User: The target is a transposase from the Bacteroidota/Chlorobiota group: MFPSELMEYFEISKFELLCSLETRKEYWLIEFEEKNELPHGYSSLDYESKGFIGSKLIQDFPLRGKAVYLSINKRRWRHKQTGAIIKRDFTFIADGSKFTKELSDFLKDRG

The starting antibody Fv, numbered sequentially along each of its heavy (HC) and light (LC) chains, is: VH: EVQLQQSGTVLARPGTSVKMSCKASGYTFTDATIHWVKQRPGQGLEWIGSIYVELGLTNYKQKFKGKAKLTAVTSASTAYMEVNSLTNEDSAVYYCTRYDNEYQKIYWGQGTLVTVSA VL: DIQMTQTTSSLSASLGDRVTIGCRASQDIKRKLNWYQQKPDGAVRLLIYYASFLESGVPSRFSGSGSGTHFSLTISNLEQEDIGTYFCHQYGLSPWTFGSGTKLEIK

Structure prediction before any mutation:
Amino acid sequence: MFPSELMEYFEISKFELLCSLETRKEYWLIEFEEKNELPHGYSSLDYESKGFIGSKLIQDFPLRGKAVYLSINKRRWRHKQTGAIIKRDFTFIADGSKFTKELSDFLKDRG
Amino acid sequence: EVQLQQSGTVLARPGTSVKMSCKASGYTFTDATIHWVKQRPGQGLEWIGSIYVELGLTNYKQKFKGKAKLTAVTSASTAYMEVNSLTNEDSAVYYCTRYDNEYQKIYWGQGTLVTVSA
Amino acid sequence: DIQMTQTTSSLSASLGDRVTIGCRASQDIKRKLNWYQQKPDGAVRLLIYYASFLESGVPSRFSGSGSGTHFSLTISNLEQEDIGTYFCHQYGLSPWTFGSGTKLEIK
């Protein structure tokens, strides 16, 4: 049920059940980490992985009747000499939104 | 620089509750997860639970469900843990930690000593 | 729950020695493992995070290695200040779990 970019470039690193303090409802948390595979055109001779960028919880469609939060951990690579930072951009994350593009589009059509 | 300042030592009687605090400074609180860890004298460290502070989502080790309550006030950059129905087995040092998923780092507070005695 | 095993409970070594402390996870935790030093007063000091990254302010004689289920902490050129208990910590899955520790003493 996840976008193809998520399945191609990421791997699941955590899958947990969380509880809201406010509503007492249970939520799935699915954490994804971008694979350590440099973008096309970049060499491991020049770049190394230096952690992750923009790890925000993104709400997605329910799974088996429980709401889902996605934690998408995009990888940051740094040039070993210059310090320049590179990353991939992904279409399944709506720009500036806490929702996946699919959920965001769904909500706009209903509103 | 990230710092976690925990509240001071607590001397408590059995059957009461204690609420301890963990104030973060030098960093943005909203994207962090606060984890709480217990250490009894002569014993190892034990994870109690965590709170995703922006959304108020919690996860507890089973034995601490109903025993510990994690909360946070994001405007004050402060997390809290309340431990109820205190017994001698709750006498411990309690640490708050800040998990920074972006850098895969964990920052530790200095600990809060709780002593429960009749 | 993931069990973290440190096979050596105590270790005695001389100044200037190289010592290696091992830690084994019961399941794959990738690189989500930290190493800590605990002094007798109870203070916990982060040494290594994400299996091999050196924490700021920690001497370079400390190093970490490993991935998956087998991890090690190496202290080269042992100094008097290195006395304490060293333990591993996995944070790949909840609940977090910790090794039982290795107490390091200087002869």
């Amino acid at each position: 049920m996840f976008p193809s970019e998520l399945m191609e470039y990421f791997e699941i690193s955590k899958f947990e059940l969380l509880c809201s303090l406010e509503t007492r409802k249970e939520y799935w948390l699915i954490e994804f980490e971008e694979k350590n595979e440099l973008p096309h055109g970049y060499s491991s001779l020049d770049y190394e992985s230096k952690g992750f960028i923009g790890s925000k919880l993104i709400q997605d469609f329910p799974l088996r009747g429980k709401a889902v939060y996605l934690s998408i951990n995009k990888r940051r690579w740094r040039h070993k000499q210059t310090g320049a930072i590179i990353k991939r951009d992904f279409t399944f994350i709506a720009d500036g939104s806490k929702f996946t593009k699919e959920l965001s589009d769904f909500l706009k059509d209903r509103g | 620089e990230v710092q976690l300042q925990q509240s001071g030592t607590v001397l408590a009687r059995p059957g009461t509750s204690v609420k301890m605090s963990c104030k973060a400074s030098g960093y943005t609180f909203t994207d962090a997860t606060i984890h709480w860890v217990k250490q009894r004298p002569g014993q190892g460290l034990e994870w109690i639970g965590s709170i995703y502070v922006e959304l108020g989502l919690t996860n507890y080790k089973q034995k601490f469900k109903g025993k510990a309550k994690l909360t946070a006030v994001t405007s004050a950059s402060t997390a809290y843990m309340e431990v109820n129905s205190l017994t001698n087995e709750d006498s411990a040092v309690y640490y708050c930690t800040r998990y920074d998923n972006e850098y895969q780092k964990i920052y530790w507070g200095q600990g809060t000593l709780v002593t429960v005695s009749a | 729950d993931i069990q973290m095993t440190q096979t050596t409970s105590s270790l005695s070594a001389s100044l200037g020695d190289r010592v290696t402390i091992g830690c084994r996870a019961s399941q794959d935790i990738k690189r989500k493992l930290n190493w800590y030093q605990q002094k007798p007063d109870g203070a916990v000091r982060l040494l290594i995070y994400y299996a091999s990254f050196l924490e700021s302010g920690v001497p370079s004689r400390f190093s970490g290695s490993g991935s998956g289920t087998h991890f090690s902490l190496t202290i080269s050129n042992l100094e008097q200040e290195d006395i304490g208990t060293y333990f591993c910590h996995q944070y790949g899955l909840s609940p977090w779990t910790f090794g039982s520790g290795t107490k390091l003493e200087i002869k």

Reply: Every structure and binding outcome here comes from prediction, not measurement.

User: The first variant is HC E102P/HC Q104F/LC L33V. In CDR-H3, E102 makes a backbone hydrogen bond with target F52, contacts I53 and forms a salt bridge with R76, while Q104 rests on F52. LC L33 has no steady contact. Is this likely to make the binder stickier?

Reply: Yes, likely stickier, and it becomes the baseline. HC P102 only grazes the target and LC V33 stays clear, but HC F104 lies against target E33, F52 and N73. The ring's broader contact may outweigh the lost polar bonds, though no mutation is isolated.

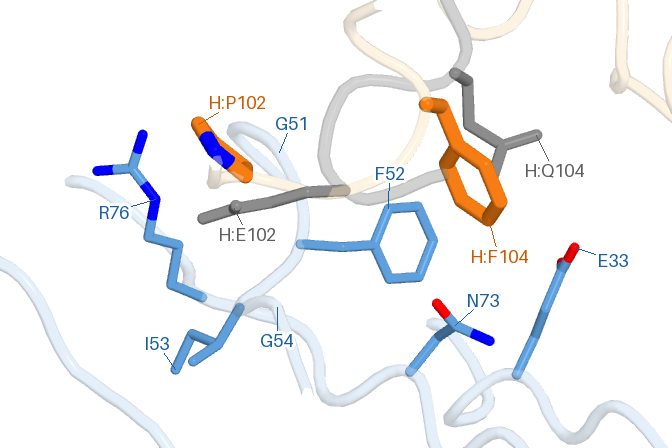
HC E102P/HC Q104F near target E33, F52, I53, N73 and R76, with old side chains gray, new ones orange and target residues blue. Throughout, dashed lines are the polar contacts of just the one model drawn; some don't hold up in repeat predictions, and the text doesn't count them.

User: HC T33 has no steady contact, P102 grazes target F52, I53 and G54, and F104 meets E33, F52 and N73. Does HC T33I/HC P102K/HC F104Q do anything to binding?

Reply: Yes, it is predicted to weaken it greatly. HC I33 makes no steady contact, K102 touches target I53, and Q104 meets F52 and hydrogen-bonds to N73. The pose shifts, trading contacts at target K56, K98 and S20 for others at L18, L29 and L57. Losing the aromatic ring or the proline's rigidity could be responsible.

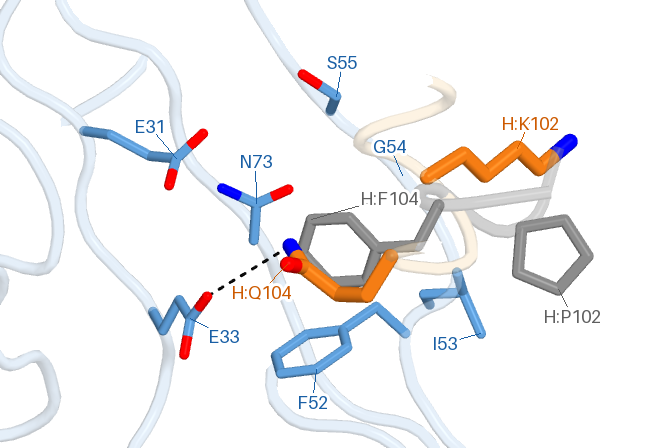
HC P102K/HC F104Q near target E33, F52, I53 and N73.

User: LC K30 hydrogen-bonds to the backbone of target I12, V33 has no steady contact, and S94 bonds to E16 through backbone and side chain. Is binding gained or reduced with LC K30G/LC V33L/LC S94Q?

Reply: Sharply reduced in the prediction, with no reliable placement on the target. Glycine cannot supply the lysine's bond, and glutamine may not reproduce serine's short link to target E16.

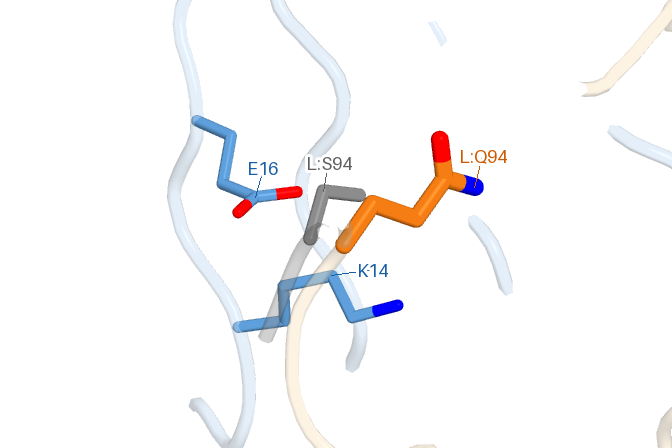
LC S94Q overlaid on the earlier pose, near target K14 and E16.

User: LC G92, in CDR-L3, just brushes target S13 and K14. Predict the direction in which LC G92K shifts affinity.

Reply: Neither direction; affinity is likely about unchanged, and the baseline stays. The lysine also only brushes those residues, while HC F104 loses target N73 and LC K30 loses I12. There seems to be room for a side chain, but no partner for it.

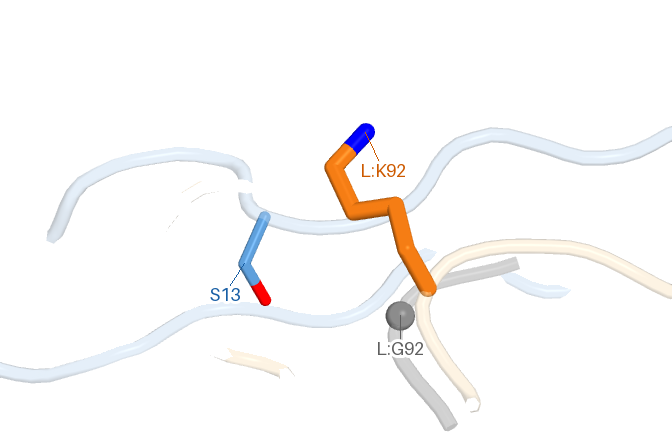
LC G92K beside target S13.

User: HC N101 has no steady contact. LC K32 hydrogen-bonds to target S13 and forms salt bridges with E31 and E33, and LC L93 leans on E16. Is HC N101R/LC K32I/LC L93K likely to make the binder stickier?

Reply: No, likely far less sticky, and the model cannot settle on a pose. Isoleucine cannot pair with the target's glutamates, and positive charges added elsewhere apparently do not compensate.

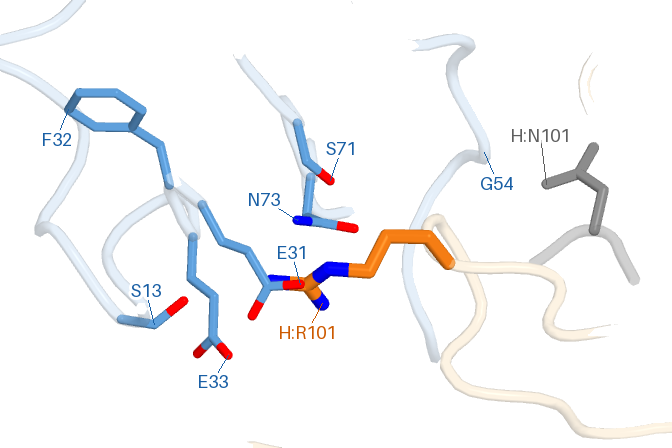
HC N101R overlaid on the earlier pose, near target E31, E33, G54 and N73.

User: Does LC S94F, which replaces the CDR-L3 serine bonded to target E16, do anything to binding?

Reply: Yes, it is predicted to strengthen it, and this is the new baseline. LC F94 keeps the backbone bond to target E16 and spreads over K14, E16 and L18, while LC G92 gains a backbone bond to K14. Covering leucine and the carbon stems of the charged residues on this strand probably outweighs the hydroxyl's bond.

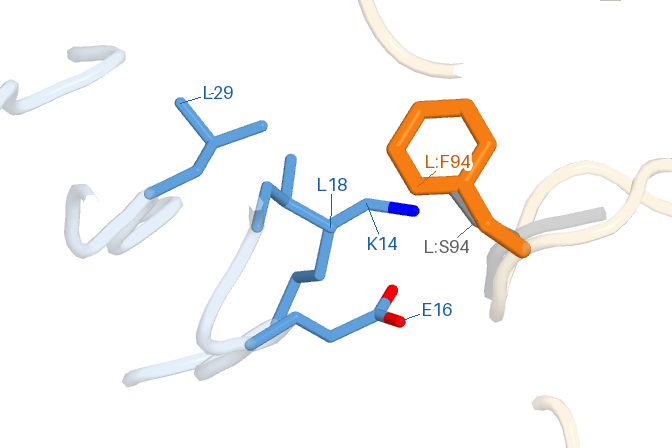
LC S94F near target K14, E16, L18 and L29.

User: In CDR-H2, E54 forms a salt bridge with target K98 and L55 contacts Y69. LC F53 rests on target G51 and F52. Is binding gained or reduced with HC E54Q/HC L55I/LC F53A?

Reply: Heavily reduced, by prediction, with no dependable pose. The variant removes a charge pair, reshapes a hydrophobic contact and deletes a ring, any of which might matter.

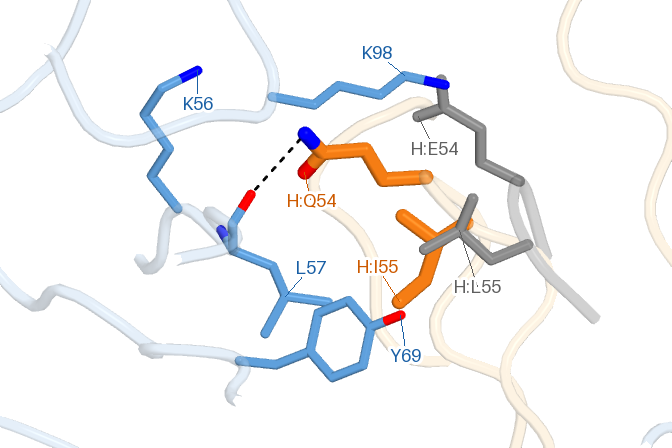
HC E54Q/HC L55I near target K56, L57, Y69 and K98.

User: HC N59, in CDR-H2, sits against target L18. Which way does HC N59F shift affinity?

Reply: Downward; affinity likely drops steeply, and no convincing complex emerges. Phenylalanine might seem a good partner for leucine, but it may be too bulky here, with LC F94 already against target L18.

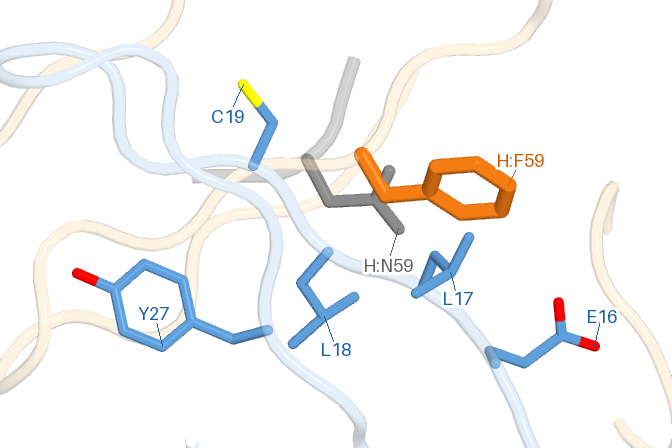
HC N59F near target E16, L18, C19 and Y27.

User: HC L57 contacts target Y27 and Y69, HC F104 meets E33, F52 and N73, and LC F94 covers K14, E16 and L18. Is HC L57M/HC F104G/LC F94L likely to make the binder stickier?

Reply: No, likely much less sticky, with the placement uncertain. Both introduced rings disappear, probably leaving their patches poorly covered, though methionine's share is unknown.

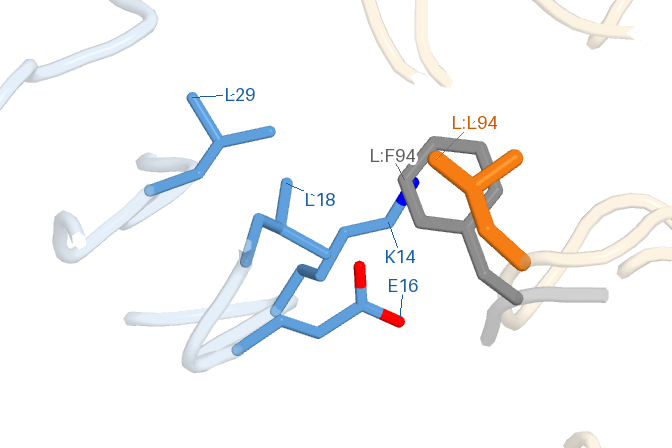
LC F94L near target K14, E16, L18 and L29.

User: HC L57 lies against target Y27 and Y69, HC P102 now has no steady contact, and LC G92 makes a backbone bond to K14. Does HC L57R/HC P102K/LC G92R do anything to binding?

Reply: Yes, it is expected to weaken it severely, leaving no trustworthy pose. Arginine may fit the tyrosine patch poorly, or losing proline may loosen CDR-H3. Lysine was tolerated at LC 92 on the earlier baseline, so positive charge there is a less obvious cause.

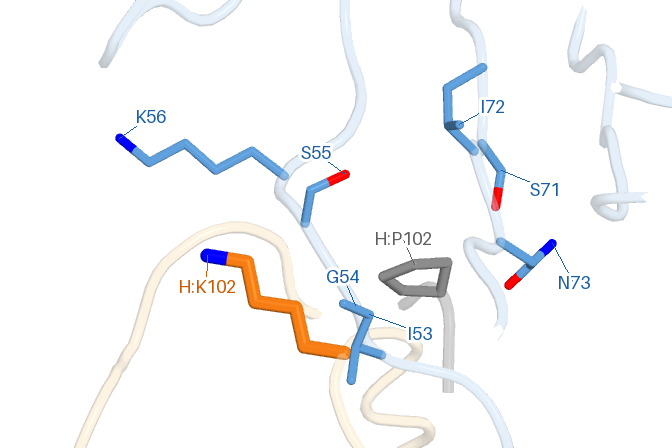
HC P102K overlaid on the earlier pose, near target I53, G54, K56 and N73.

User: HC N101 grazes target G54, while HC F104 and LC F94 cover the F52 and L18 patches. Is binding gained or reduced with HC N101S/HC F104Q/LC F94T?

Reply: Greatly reduced in the model, which finds no firm docking. Smaller polar residues replace both rings, plausibly sacrificing nonpolar contact at both patches.

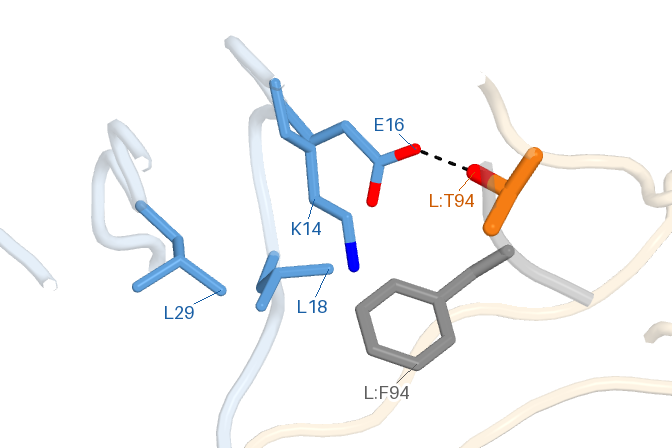
LC F94T near target K14, E16, L18 and L29.

User: HC E54 pairs with target K98, and N59 touches L18. HC T58 hydrogen-bonds with target S20, E22, Y27 and the L21 backbone. Predict how HC E54Q/HC T58R/HC N59R shifts affinity.

Reply: Downward; affinity likely falls a long way, and the pose is unresolved. Adjacent arginines may crowd the threonine's close-fitting network, and the salt bridge is removed too.

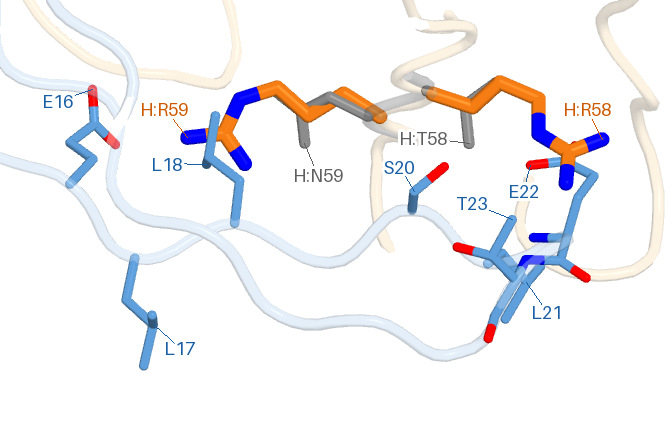
HC T58R/HC N59R overlaid on the earlier pose, near target L18, S20, L21 and E22.

User: HC L55 touches target Y69, HC F104 meets E33, F52 and N73, and LC L93 leans on E16. Is HC L55W/HC F104H/LC L93Q likely to make the binder stickier?

Reply: No, likely about unchanged, so the baseline stands. HC W55 bonds to the backbone of target L57 and contacts L57, Q59, Y69, K98 and F99. HC H104 keeps target F52 and, like HC Y103, hydrogen-bonds to E33. However, LC Q93 makes only glancing contact, and the HC E54 salt bridge and LC G92 backbone bond vanish. Gains and losses may cancel.

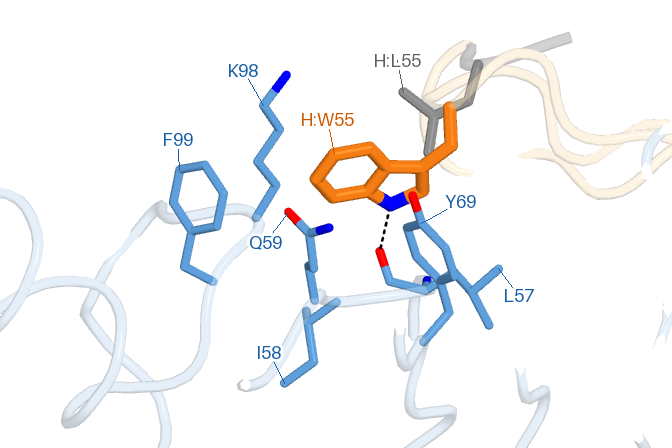
HC L55W near target L57, Q59, Y69, K98 and F99.

User: Does HC F104W alone, replacing the ring against target E33, F52 and N73, do anything to binding?

Reply: Not really, it's predicted to be roughly neutral, and the phenylalanine stays. Tryptophan keeps target E33 and F52 but loses N73. An aromatic face seems to serve here, with no benefit from extra size.

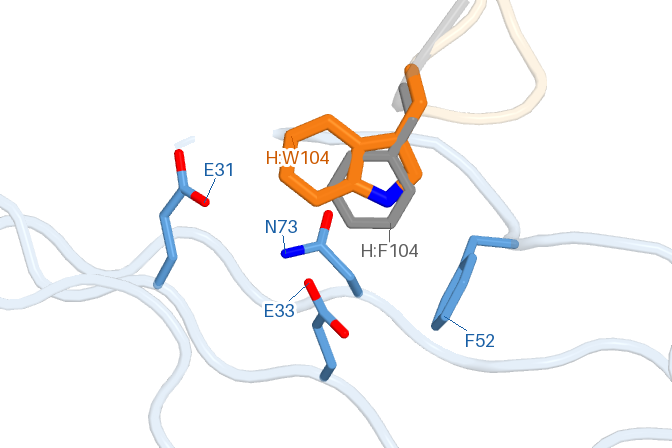
HC F104W near target E31, E33, F52 and N73.

User: LC K32, in CDR-L1, bonds to target S13 and pairs with E31 and E33. Is binding gained or reduced with LC K32Y?

Reply: Reduced, by a large predicted margin, with no credible pose. This single mutation shows the position matters. Tyrosine can hydrogen-bond, but it lacks the positive charge that this acidic patch probably needs.

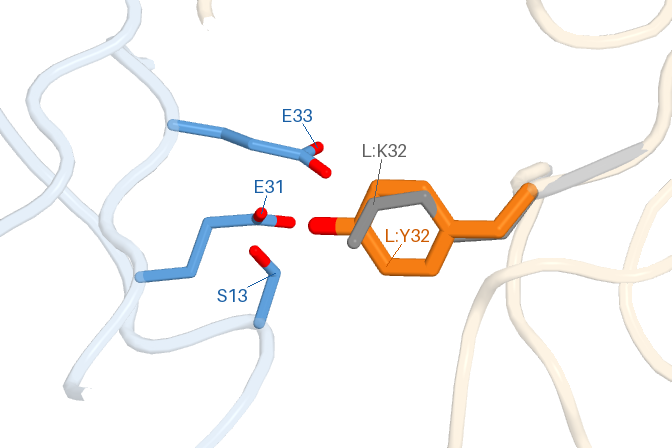
LC K32Y overlaid on the earlier pose, near target S13, E31 and E33.

User: HC L57 contacts target Y27 and Y69, LC K32 holds S13, E31 and E33, and LC F94 covers K14, E16 and L18. Which way does HC L57M/LC K32G/LC F94L shift affinity?

Reply: Downward; affinity likely plunges, and no clear binding mode appears. Losing the lysine might suffice, so this says little about methionine or leucine individually.

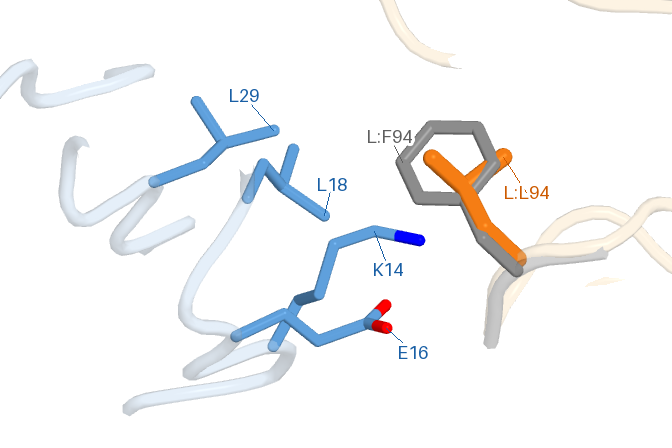
LC F94L overlaid on the earlier pose, near target K14, E16, L18 and L29.

User: HC Y99 has no steady contact, LC K32 pairs with target E31 and E33, and LC Y91 makes a backbone bond to K14. Is HC Y99E/LC K32Q/LC Y91F likely to make the binder stickier?

Reply: No, likely far less sticky, without a well-defined complex. Glutamine is polar but cannot form salt bridges, again suggesting that charge matters, though the tyrosine replacements could also disturb the loops.

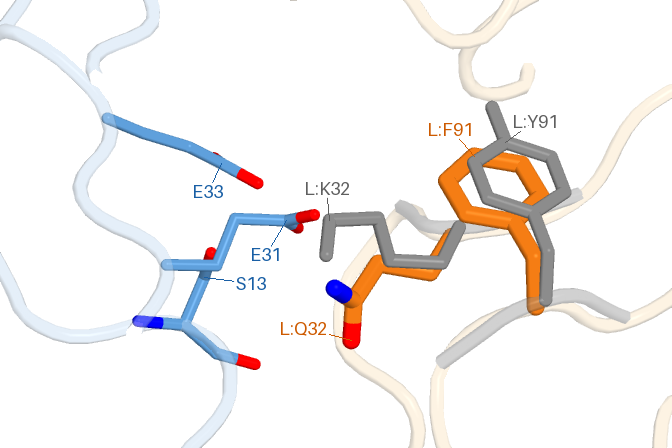
LC K32Q/LC Y91F overlaid on the earlier pose, near target S13, E31 and E33.

User: HC Y52 rests on target L57 and bonds to its backbone, HC Y103 lies on F52 and G54, and LC F94 covers K14, E16 and L18. Does HC Y52D/HC Y103H/LC F94V do anything to binding?

Reply: Yes, it is predicted to weaken it drastically, with no reliable pose. All three side chains shrink, and aspartate puts a charge beside target L57, so lost hydrophobic contact is a plausible cause.

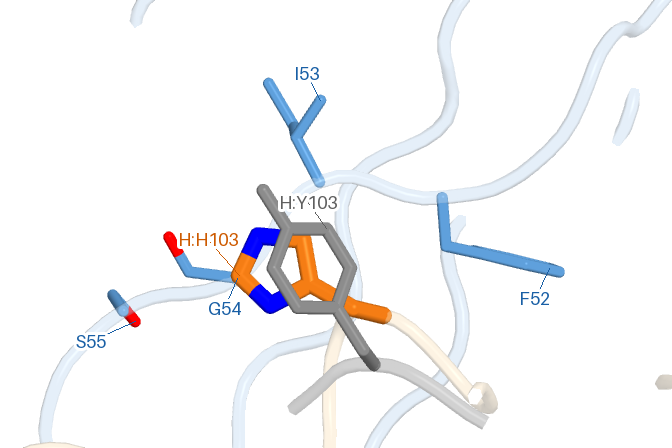
HC Y103H overlaid on the earlier pose, near target F52, I53, G54 and S55.

User: Which design comes out best, and what does this target want?

Reply: The best carries HC E102P/HC Q104F/LC L33V/LC S94F. Its predicted binding is far better than the start's, with moderate confidence in the interface.

Its sequence is: VH: EVQLQQSGTVLARPGTSVKMSCKASGYTFTDATIHWVKQRPGQGLEWIGSIYVELGLTNYKQKFKGKAKLTAVTSASTAYMEVNSLTNEDSAVYYCTRYDNPYFKIYWGQGTLVTVSA VL: DIQMTQTTSSLSASLGDRVTIGCRASQDIKRKVNWYQQKPDGAVRLLIYYASFLESGVPSRFSGSGSGTHFSLTISNLEQEDIGTYFCHQYGLFPWTFGSGTKLEIK

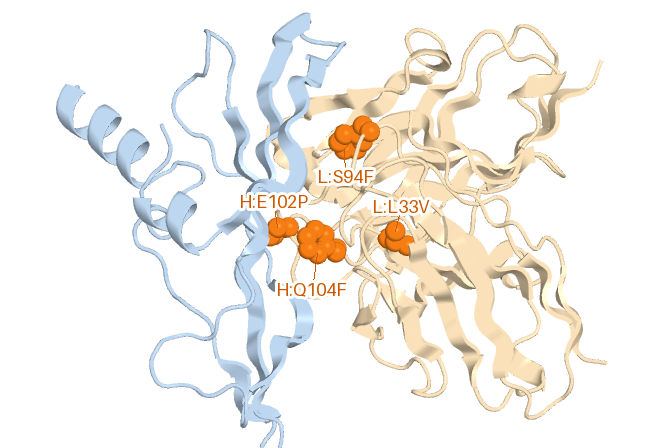
The final complex, with the target pale blue, the binder pale orange and side chains that differ from the start as orange spheres.

The predictions favor lysine at LC 32 for target E31 and E33, and phenylalanine at LC 94 over target K14, E16 and L18. They also favor an aromatic at HC 104 against target F52, where tryptophan does about as well as phenylalanine. HC Y103, LC Y50 and LC F53 add further rings around that target residue.

In CDR-H2, the modelled interface uses Y52 against target L57, E54 against K98, hydrophobic residues at 55 and 57 near Y69, and T58 for hydrogen bonds around S20 and E22. These positions change only in combinations, so their individual importance is less certain.

The predictions argue most directly against replacing LC K32 or putting a bulky ring at HC 59. More tentatively, they disfavor stripping the interface's aromatics or crowding CDR-H2 with arginines.